The target was a bacterial DUF2442 domain-containing protein.

Target sequence: MQRSNTPPPDVKAVRITEKRLTFDLEDGRTISVPLACYPTLMLATPRERAHFEICHSSVHWPKLDCDISSDGLLRGAPEARKYAEKAWRNRCHPAPRLIPEMAGKA

Starting nanobody, numbered sequentially along the chain: QVQLQESGGGLVQPGGSLRLSCAASGFTLSDIIMSWVRQAPGEGREWVSVIFLFGGFSYYVDSVKGRFTIARDNVKNTLYLLMDSLKSDDTAVYYCAKVSVTDDNPEIRYWGQGTQVTVSS

The predicted pose of the binder on its target:
């Protein structure tokens, strides 16, 4: 997409489910992407995901050190690999012992 | 019921290759996070690789980067770990794991029984 002289659209609202990240934009558009495109958000708890700050065309999650812009979402820019890997490393503590009776629960 | 069954382990010489398989049932691989985890004798479990199945992101612990490849086959509902240039330090039981996120923490909730990989000359 060729960039114009218009500023990036401001973010009006953010919605996050277990599967989707959605921005409502002030220019009337709504864009929704799979949450898995942003591993930092996908690995976060629901409470951490809900704690964000909207600043013009960007959304910031202070507990996660995660920033997503409306331009980035519109371009389909995924989270940078090094941040996604760091989020995984910080979250994946050595697992508890295997418990056979717990296997298979959804 | 979620079930995971690992296979493909064995005894190999240093520099050898193995392909581990993880057959999944009770869920589909398409919308989730899957991981390979290993446990060497007398040690805790270590994540080896993770794949975010939508979006195509995969990551590896530094000690296996460039040697191991995580892959999936959604038709067979099977996760793979392709292991090349194996070293004695790779000796461990390897587990396939489904990663879940709860209100408390991301956690690994579902494990297979594991498959033994032994790298020895």
């Amino acid at each position: 997409m060729q960039r114009s002289n218009t500023p990036p659209p401001d973010v009006k609202a953010v919605r996050i489910t277990e599967k989707r990240l959605t921005f409502d934009l002030e220019d009337g558009r709504t864009i929704s992407v799979p949450l898995a495109c942003y591993p930092t958000l996908m690995l976060a708890t629901p409470r951490e995901r809900a704690h964000f700050e909207i600043c013009h065309s960007s959304v910031h999650w202070p507990k996660l050190d995660c920033d997503i812009s409306s331009d980035g979402l519109l371009r389909g820019a995924p989270e940078a690999r090094k941040y996604a890997e760091k989020a995984w490393r910080n979250r994946c503590h050595p697992a508890p012992r295997l418990i056979p009776e717990m296997a298979g629960k959804a | 019921q979620v079930q995971l069954q690992e296979s493909g382990g064995g005894l190999v010489q240093p520099g050898g290759s193995l392909r581990l398989s993880c057959a999944a049932s009770g869920f589909t691989l398409s919308d989730i996070i899957m991981s390979w985890v290993r446990q060497a004798p007398g040690e805790g479990r270590e994540w080896v690789s993770v794949i975010f199945l939508f979006g195509g992101f995969s990551y590896y612990v530094d000690s296996v980067k460039g040697r191991f490849t995580i892959a999936r086959d959604n038709v067979k509902n099977t996760l793979y770990l392709l292991m090349d240039s194996l070293k004695s330090d790779d000796t461990a039981v390897y587990y396939c794991a489904k990663v879940s996120v709860t209100d408390d923490n991301p956690e690994i909730r579902y494990w297979g029984q594991g498959t033994q990989v032994t790298v020895s000359s």

All structures and binding effects described here were predicted by computation, not measured.

## Mutant 1: F52W/F54M

Swapped into the starting design, F52W/F54M did not alter predicted binding. These CDR2 swaps enlarged one aromatic ring and replaced another with a flexible chain. Neither version could be placed reliably on the target, so contacts offered no explanation, and the start remained the working design.

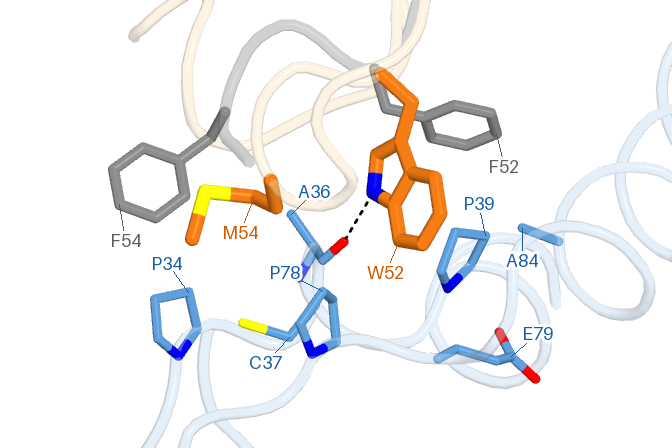
F52W/F54M near target P34, A36, C37 and P39, with old side chains in gray, new ones in orange and target residues in blue. Here and below, any dashes link polar atoms that lie close in one sampled model; the discussion ignores those that don't recur across predictions.

## Mutant 2: I108D

Following I108D, predicted binding was unaltered. A hydrophobic CDR3 side chain became a short acid, but the nanobody had no convincing position before or after, so this said little about what the site preferred. The swap was dropped.

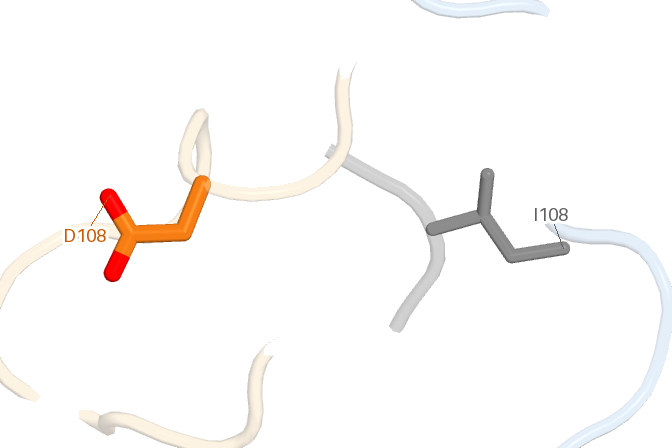
I108D, with the old binder laid onto the new pose and no target residue near enough to draw.

## Mutant 3: V101F

Modelling V101F suggested unchanged binding. The valine had no contacts that could be trusted, whereas the new CDR3 ring rested against target L43. That was a reasonable hydrophobic pairing, but it brought no overall advantage, and valine stayed.

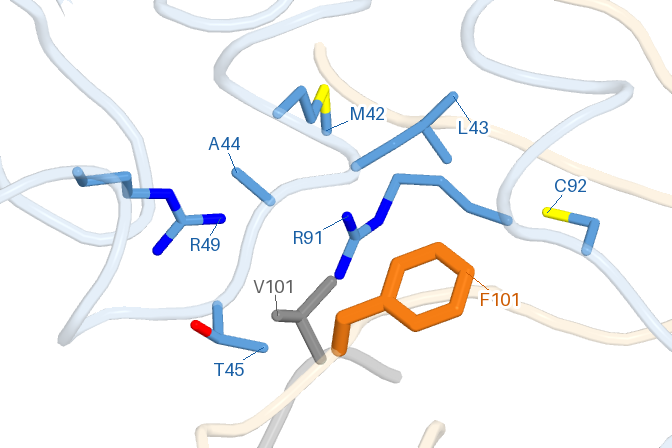
V101F beside target M42, L43, A44 and R91.

## Mutant 4: I33F/F54G

With I33F/F54G, predicted binding stayed put. CDR1 gained an aromatic ring while CDR2 lost one. The binding geometry remained too uncertain to interpret, and neither swap was kept.

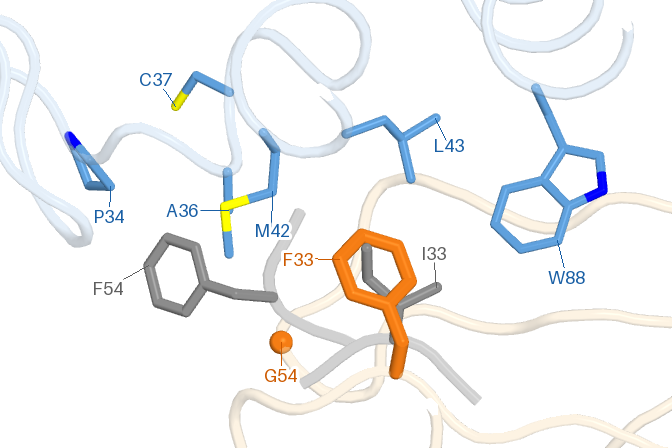
I33F/F54G with target P34, C37, M42, L43 and W88.

## Mutant 5: E107V

Introduced into the working design, E107V greatly boosted predicted binding. With glutamate at this CDR3 position, the nanobody had no dependable placement; with valine, it settled onto the target and packed against target I99. Burying a charged carboxylate is costly, so a small nonpolar side chain probably suited this hydrophobic neighbor better. This mutant became the working design.

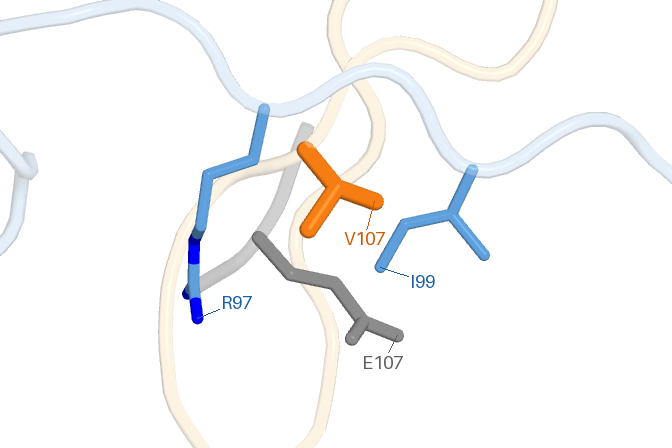
E107V beside target R97 and I99.

## Mutant 6: L53G/Y59H

Following L53G/Y59H, predicted binding was enhanced. In CDR2, L53 had made no consistent contact, and glycine only grazed target A36. Binder Y59 had lain against target E85, W88 and R89, while the smaller histidine kept just W88. Binder F57 also gained packing on that tryptophan.

A compact ring at 59 may have let its neighbor settle, or glycine may have eased the loop's shape; the pair could not separate these ideas. Both swaps were carried forward.

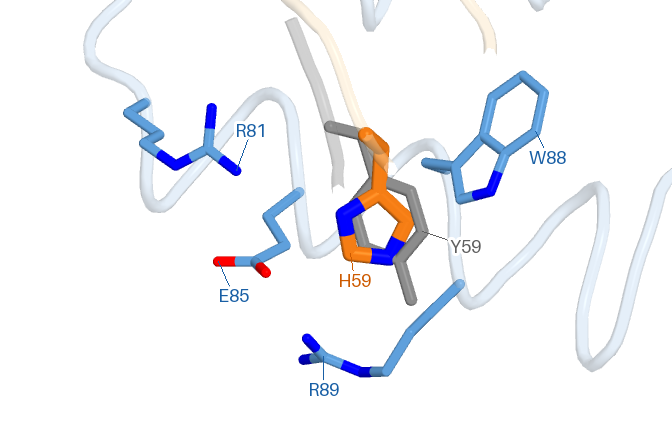
Y59H among target R81, E85, W88 and R89.

## Mutant 7: G53S/F54L

Modelling G53S/F54L suggested unchanged binding. Serine, like glycine, only brushed the target, and leucine gave up the phenylalanine's packing on target P34 and C37. New contacts elsewhere, including a salt bridge from binder R109 to target E101, may have offset that loss. The working design was retained.

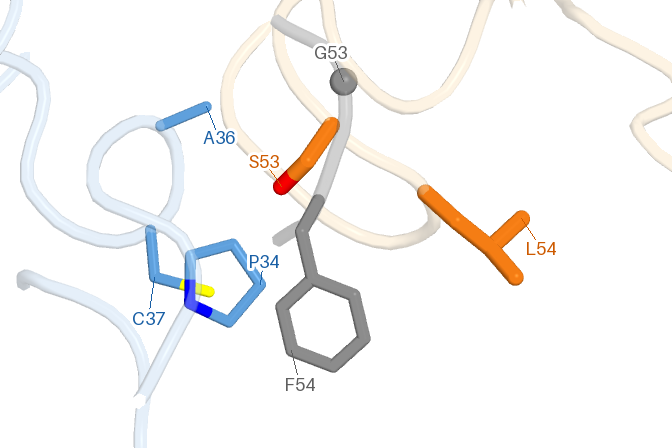
G53S/F54L near target P34, A36 and C37.

## Mutant 8: F57L/I108W

With F57L/I108W, predicted binding fell sharply. Binder F57 in CDR2 had packed against target P39, R81, A84, E85 and W88, a surface that leucine merely skimmed. In CDR3, tryptophan kept the isoleucine's contacts with target P96 through I99 and also reached target W88 and C92, while the nanobody shifted. Lost aromatic packing, added bulk or both could have been responsible. The pair was discarded.

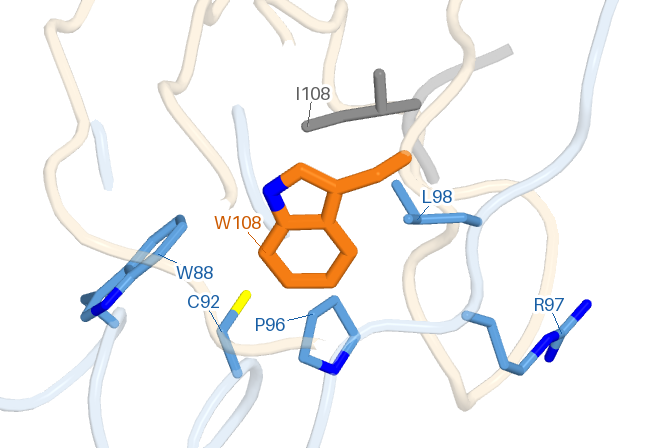
I108W with target W88, C92, P96, R97 and L98.

## Mutant 9: H59K/T102V

Swapped into the working design, H59K/T102V impaired predicted binding. Lysine preserved the histidine's packing on target W88 and added a salt bridge to target E85. In CDR3, valine lost the threonine's light touch on target T45 and P46. Salt bridges often barely repay the cost of shedding water, which may be why this one did not rescue the pair. Neither swap was kept.

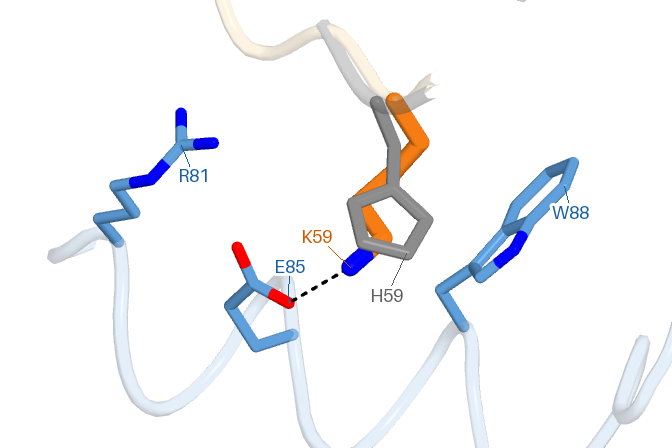
H59K beside target R81, E85 and W88.

## Mutant 10: D103S/I108K

Following D103S/I108K, predicted binding was greatly reduced. Binder position 103 grazed target T45 and P46 either way. Binder I108, however, had packed on target P96 and L98 and formed backbone hydrogen bonds with target R97 and I99. Lysine held none of these contacts, and the nanobody moved. A charge at this hydrophobic site seemed the likelier cause, although it was not tested alone. Both swaps were rejected.

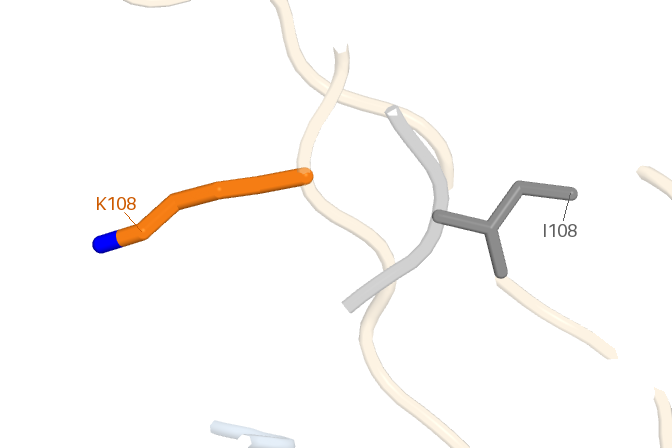
I108K, with the old binder laid onto the new pose and no target residue within drawing distance.

## Mutant 11: N105S/V107A

Modelling N105S/V107A suggested unchanged binding. In CDR3, serine traded the asparagine's hydrogen bond to target R91 for one to target R97. Alanine still packed on target R97 and I99, as valine had, hinting that the earlier gain at 107 owed more to removing glutamate than to valine's exact shape. The working design stayed as it was.

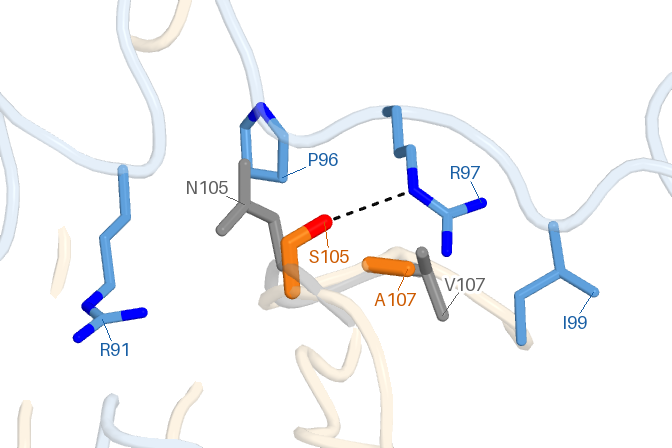
N105S/V107A with target R91, P96, R97 and I99.

## Mutant 12: P106V

With P106V, predicted binding went down. Both proline and valine packed on target R91 and C92, so local contacts did not explain the decline. Elsewhere, gains were mixed with losses, including binder F57's contact with target W88. The branched valine may have reshaped CDR3 enough to disturb the wider fit. Proline was retained.

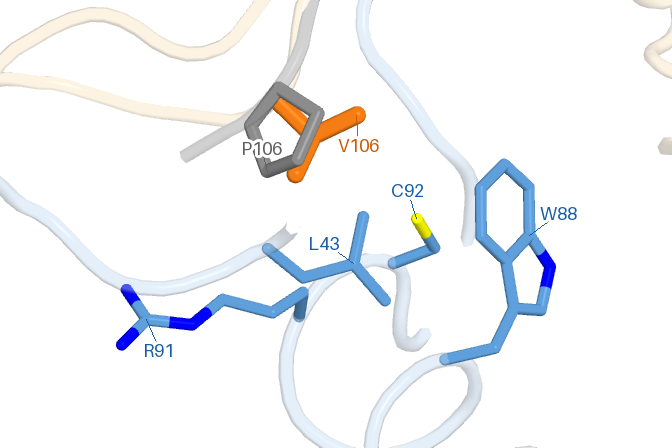
P106V near target L43, W88, R91 and C92.

## Mutant 13: I33P/H59Y

Introduced into the working design, I33P/H59Y severely impaired predicted binding. Proline kept the isoleucine's contact with target M42, and tyrosine reached beyond target W88 to A84 and E85, hydrogen bonding to the latter's backbone. Yet binder F57 lost its packing on target E85 and W88. Tyrosine may have displaced that ring, or proline may have strained CDR1. The pair was dropped.

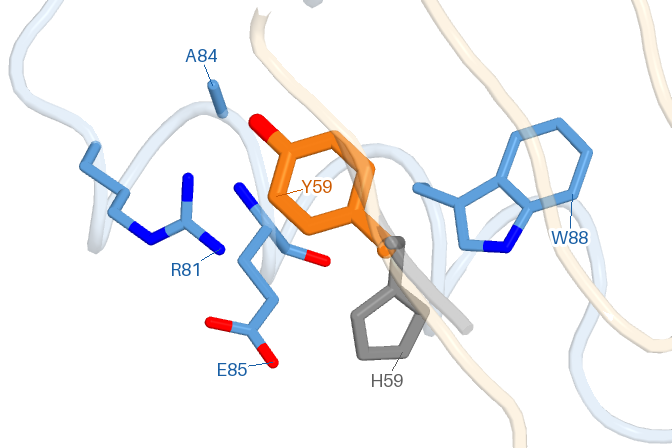
H59Y beside target R81, A84, E85 and W88.

## Mutant 14: S58A/P106A

Following S58A/P106A, predicted binding was unaltered. In CDR2, position 58 lost its backbone hydrogen bond to target R81. In CDR3, alanine exchanged the proline's packing on target R91 and C92 for a backbone hydrogen bond with target R97. Gains and losses may have cancelled, and the pair was not adopted.

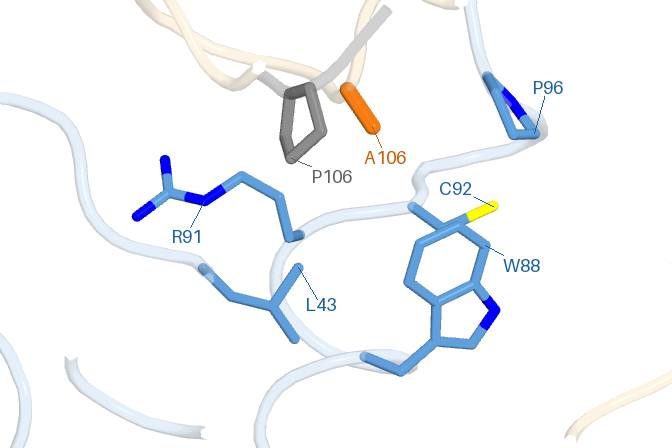
P106A with target L43, W88, R91, C92 and P96.

## Mutant 15: G53N/V101W

Modelling G53N/V101W suggested much poorer binding. Asparagine brushed target A36 just as glycine had, while tryptophan extended the valine's contact with target L43 to M42. Binder W47 and F57, meanwhile, let go of target A95 and R81, respectively. The large ring may have pried at the interface, or CDR2 may have missed glycine's flexibility. Neither swap went forward.

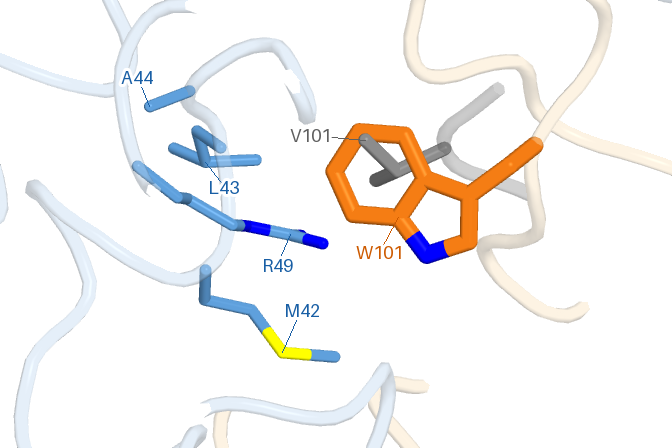
V101W near target M42, L43, A44 and R49.

## Mutant 16: D104Q/P106W

With D104Q/P106W, predicted binding dropped steeply. Glutamine lost only the aspartate's faint contact with target T45. Tryptophan left target R91, kept C92, spread onto L43, W88 and P96, and formed a backbone hydrogen bond with R97. Farther away, binder D31 and F54 lost packing on target K19 and P34. Together with P106V, this suggested limited room at 106, though D104Q could have contributed. The pair was discarded.

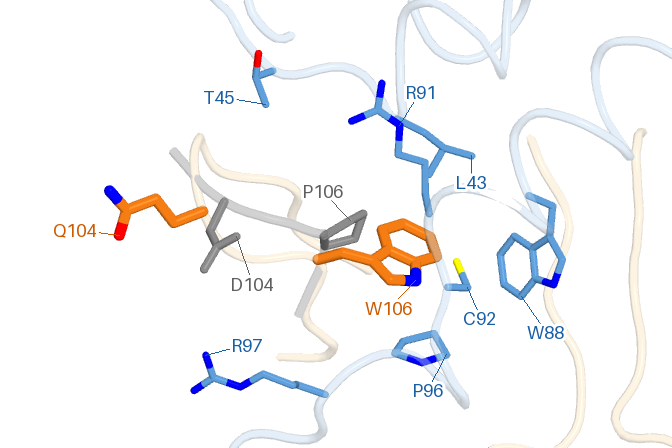
D104Q/P106W among target L43, T45, W88, C92, P96 and R97.

## Mutant 17: F52L/P106A

Swapped into the working design, F52L/P106A boosted predicted binding. In CDR2, leucine kept the phenylalanine's packing on target P39, M42 and L43 but released W88. Alanine again replaced proline's packing with a backbone hydrogen bond to target R97. Binder I33 now reached target L43, and binder F54 gained packing and a backbone hydrogen bond with target A36.

The smaller side chains may have allowed a closer fit. P106A had been neutral alongside S58A, hinting at a role for leucine, but neither swap was tested alone. Both entered the working design.

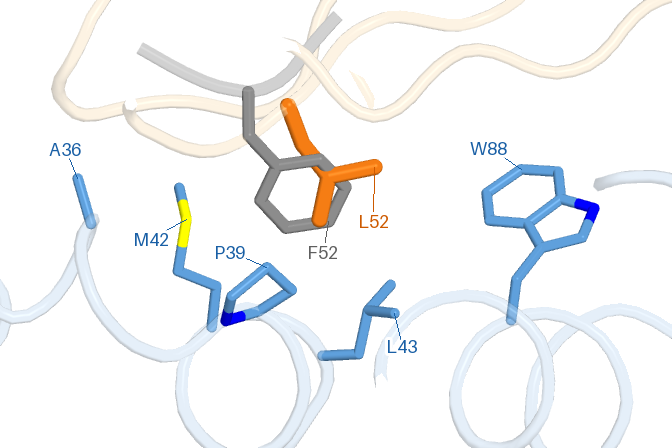
F52L with target A36, P39, M42, L43 and W88.

## Mutant 18: F57I/H59Y

Following F57I/H59Y, predicted binding was greatly reduced. Isoleucine held target R81 and A84 but lost the phenylalanine's reach to E85 and W88. Tyrosine kept the histidine's contact with target W88 and added packing and a hydrogen bond at E85. As with F57L, a branched chain probably covered this helix less well than a flat ring, though tyrosine may have shared the blame. Both swaps were rejected.

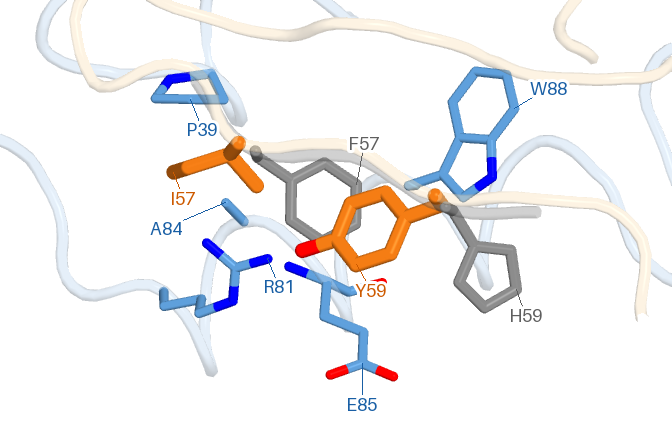
F57I/H59Y beside target R81, A84, E85 and W88.

## Mutant 19: S30I/I33W

Modelling S30I/I33W suggested much poorer binding. In CDR1, position 30 hardly met the target in either form. Tryptophan at 33 kept target L43 but abandoned M42 for W88 and P96, while binder V101, T102 and D103 all lost their contacts with target R91. The bulky ring plausibly pushed CDR3 aside, although it was not tested separately. The pair was not kept.

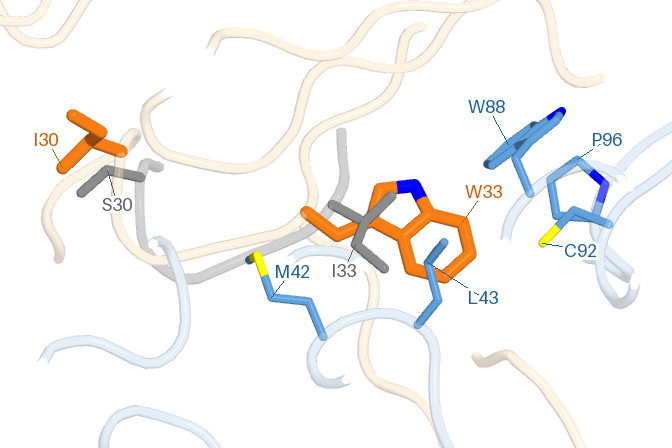
S30I/I33W with target M42, L43, W88, C92 and P96.

## The best design and what the target favored

Mutant 17 ranked best overall, carrying F52L/L53G/Y59H/P106A/E107V. Its predicted binding was far better than the start's, and its interface was modelled with confidence.

Final sequence: QVQLQESGGGLVQPGGSLRLSCAASGFTLSDIIMSWVRQAPGEGREWVSVILGFGGFSHYVDSVKGRFTIARDNVKNTLYLLMDSLKSDDTAVYYCAKVSVTDDNAVIRYWGQGTQVTVSS

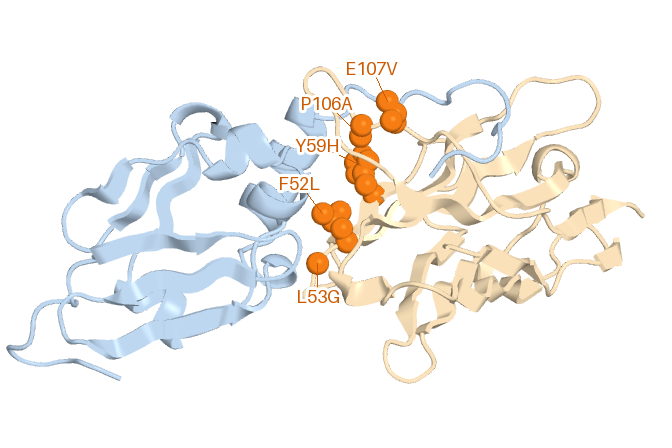
The whole final complex, with the target in pale blue, the binder in pale orange and side chains that differ from the start as orange spheres.

The predictions favored a CDR3 lying along the target's P96 to I99 loop, held by backbone hydrogen bonds from binder positions 106 and 108. This worked best with alanine at 106, a small nonpolar residue at 107 and isoleucine at 108, packed on target P96 and L98.

Along the target helix from R81 to W88, the preferred binder residues were an aromatic F57 and a compact H59, with framework W47 also packing on target W88. The hydrophobic patch at target P39, M42 and L43 suited the binder's moderately sized I33, L52 and V101, with glycine at 53 close by. The backbone of binder T102 and D103 held target R91.

The predictions argued against glutamate at binder position 107 and valine at 106. Less certainly, because these swaps came in pairs, they disfavored lysine at 108, tyrosine or lysine at 59, loss of the ring at 57, proline at 33, and tryptophan at 33, 101, 106 or 108. At those last four sites, modest side chains accompanied better predicted binding even though tryptophan touched more of the target.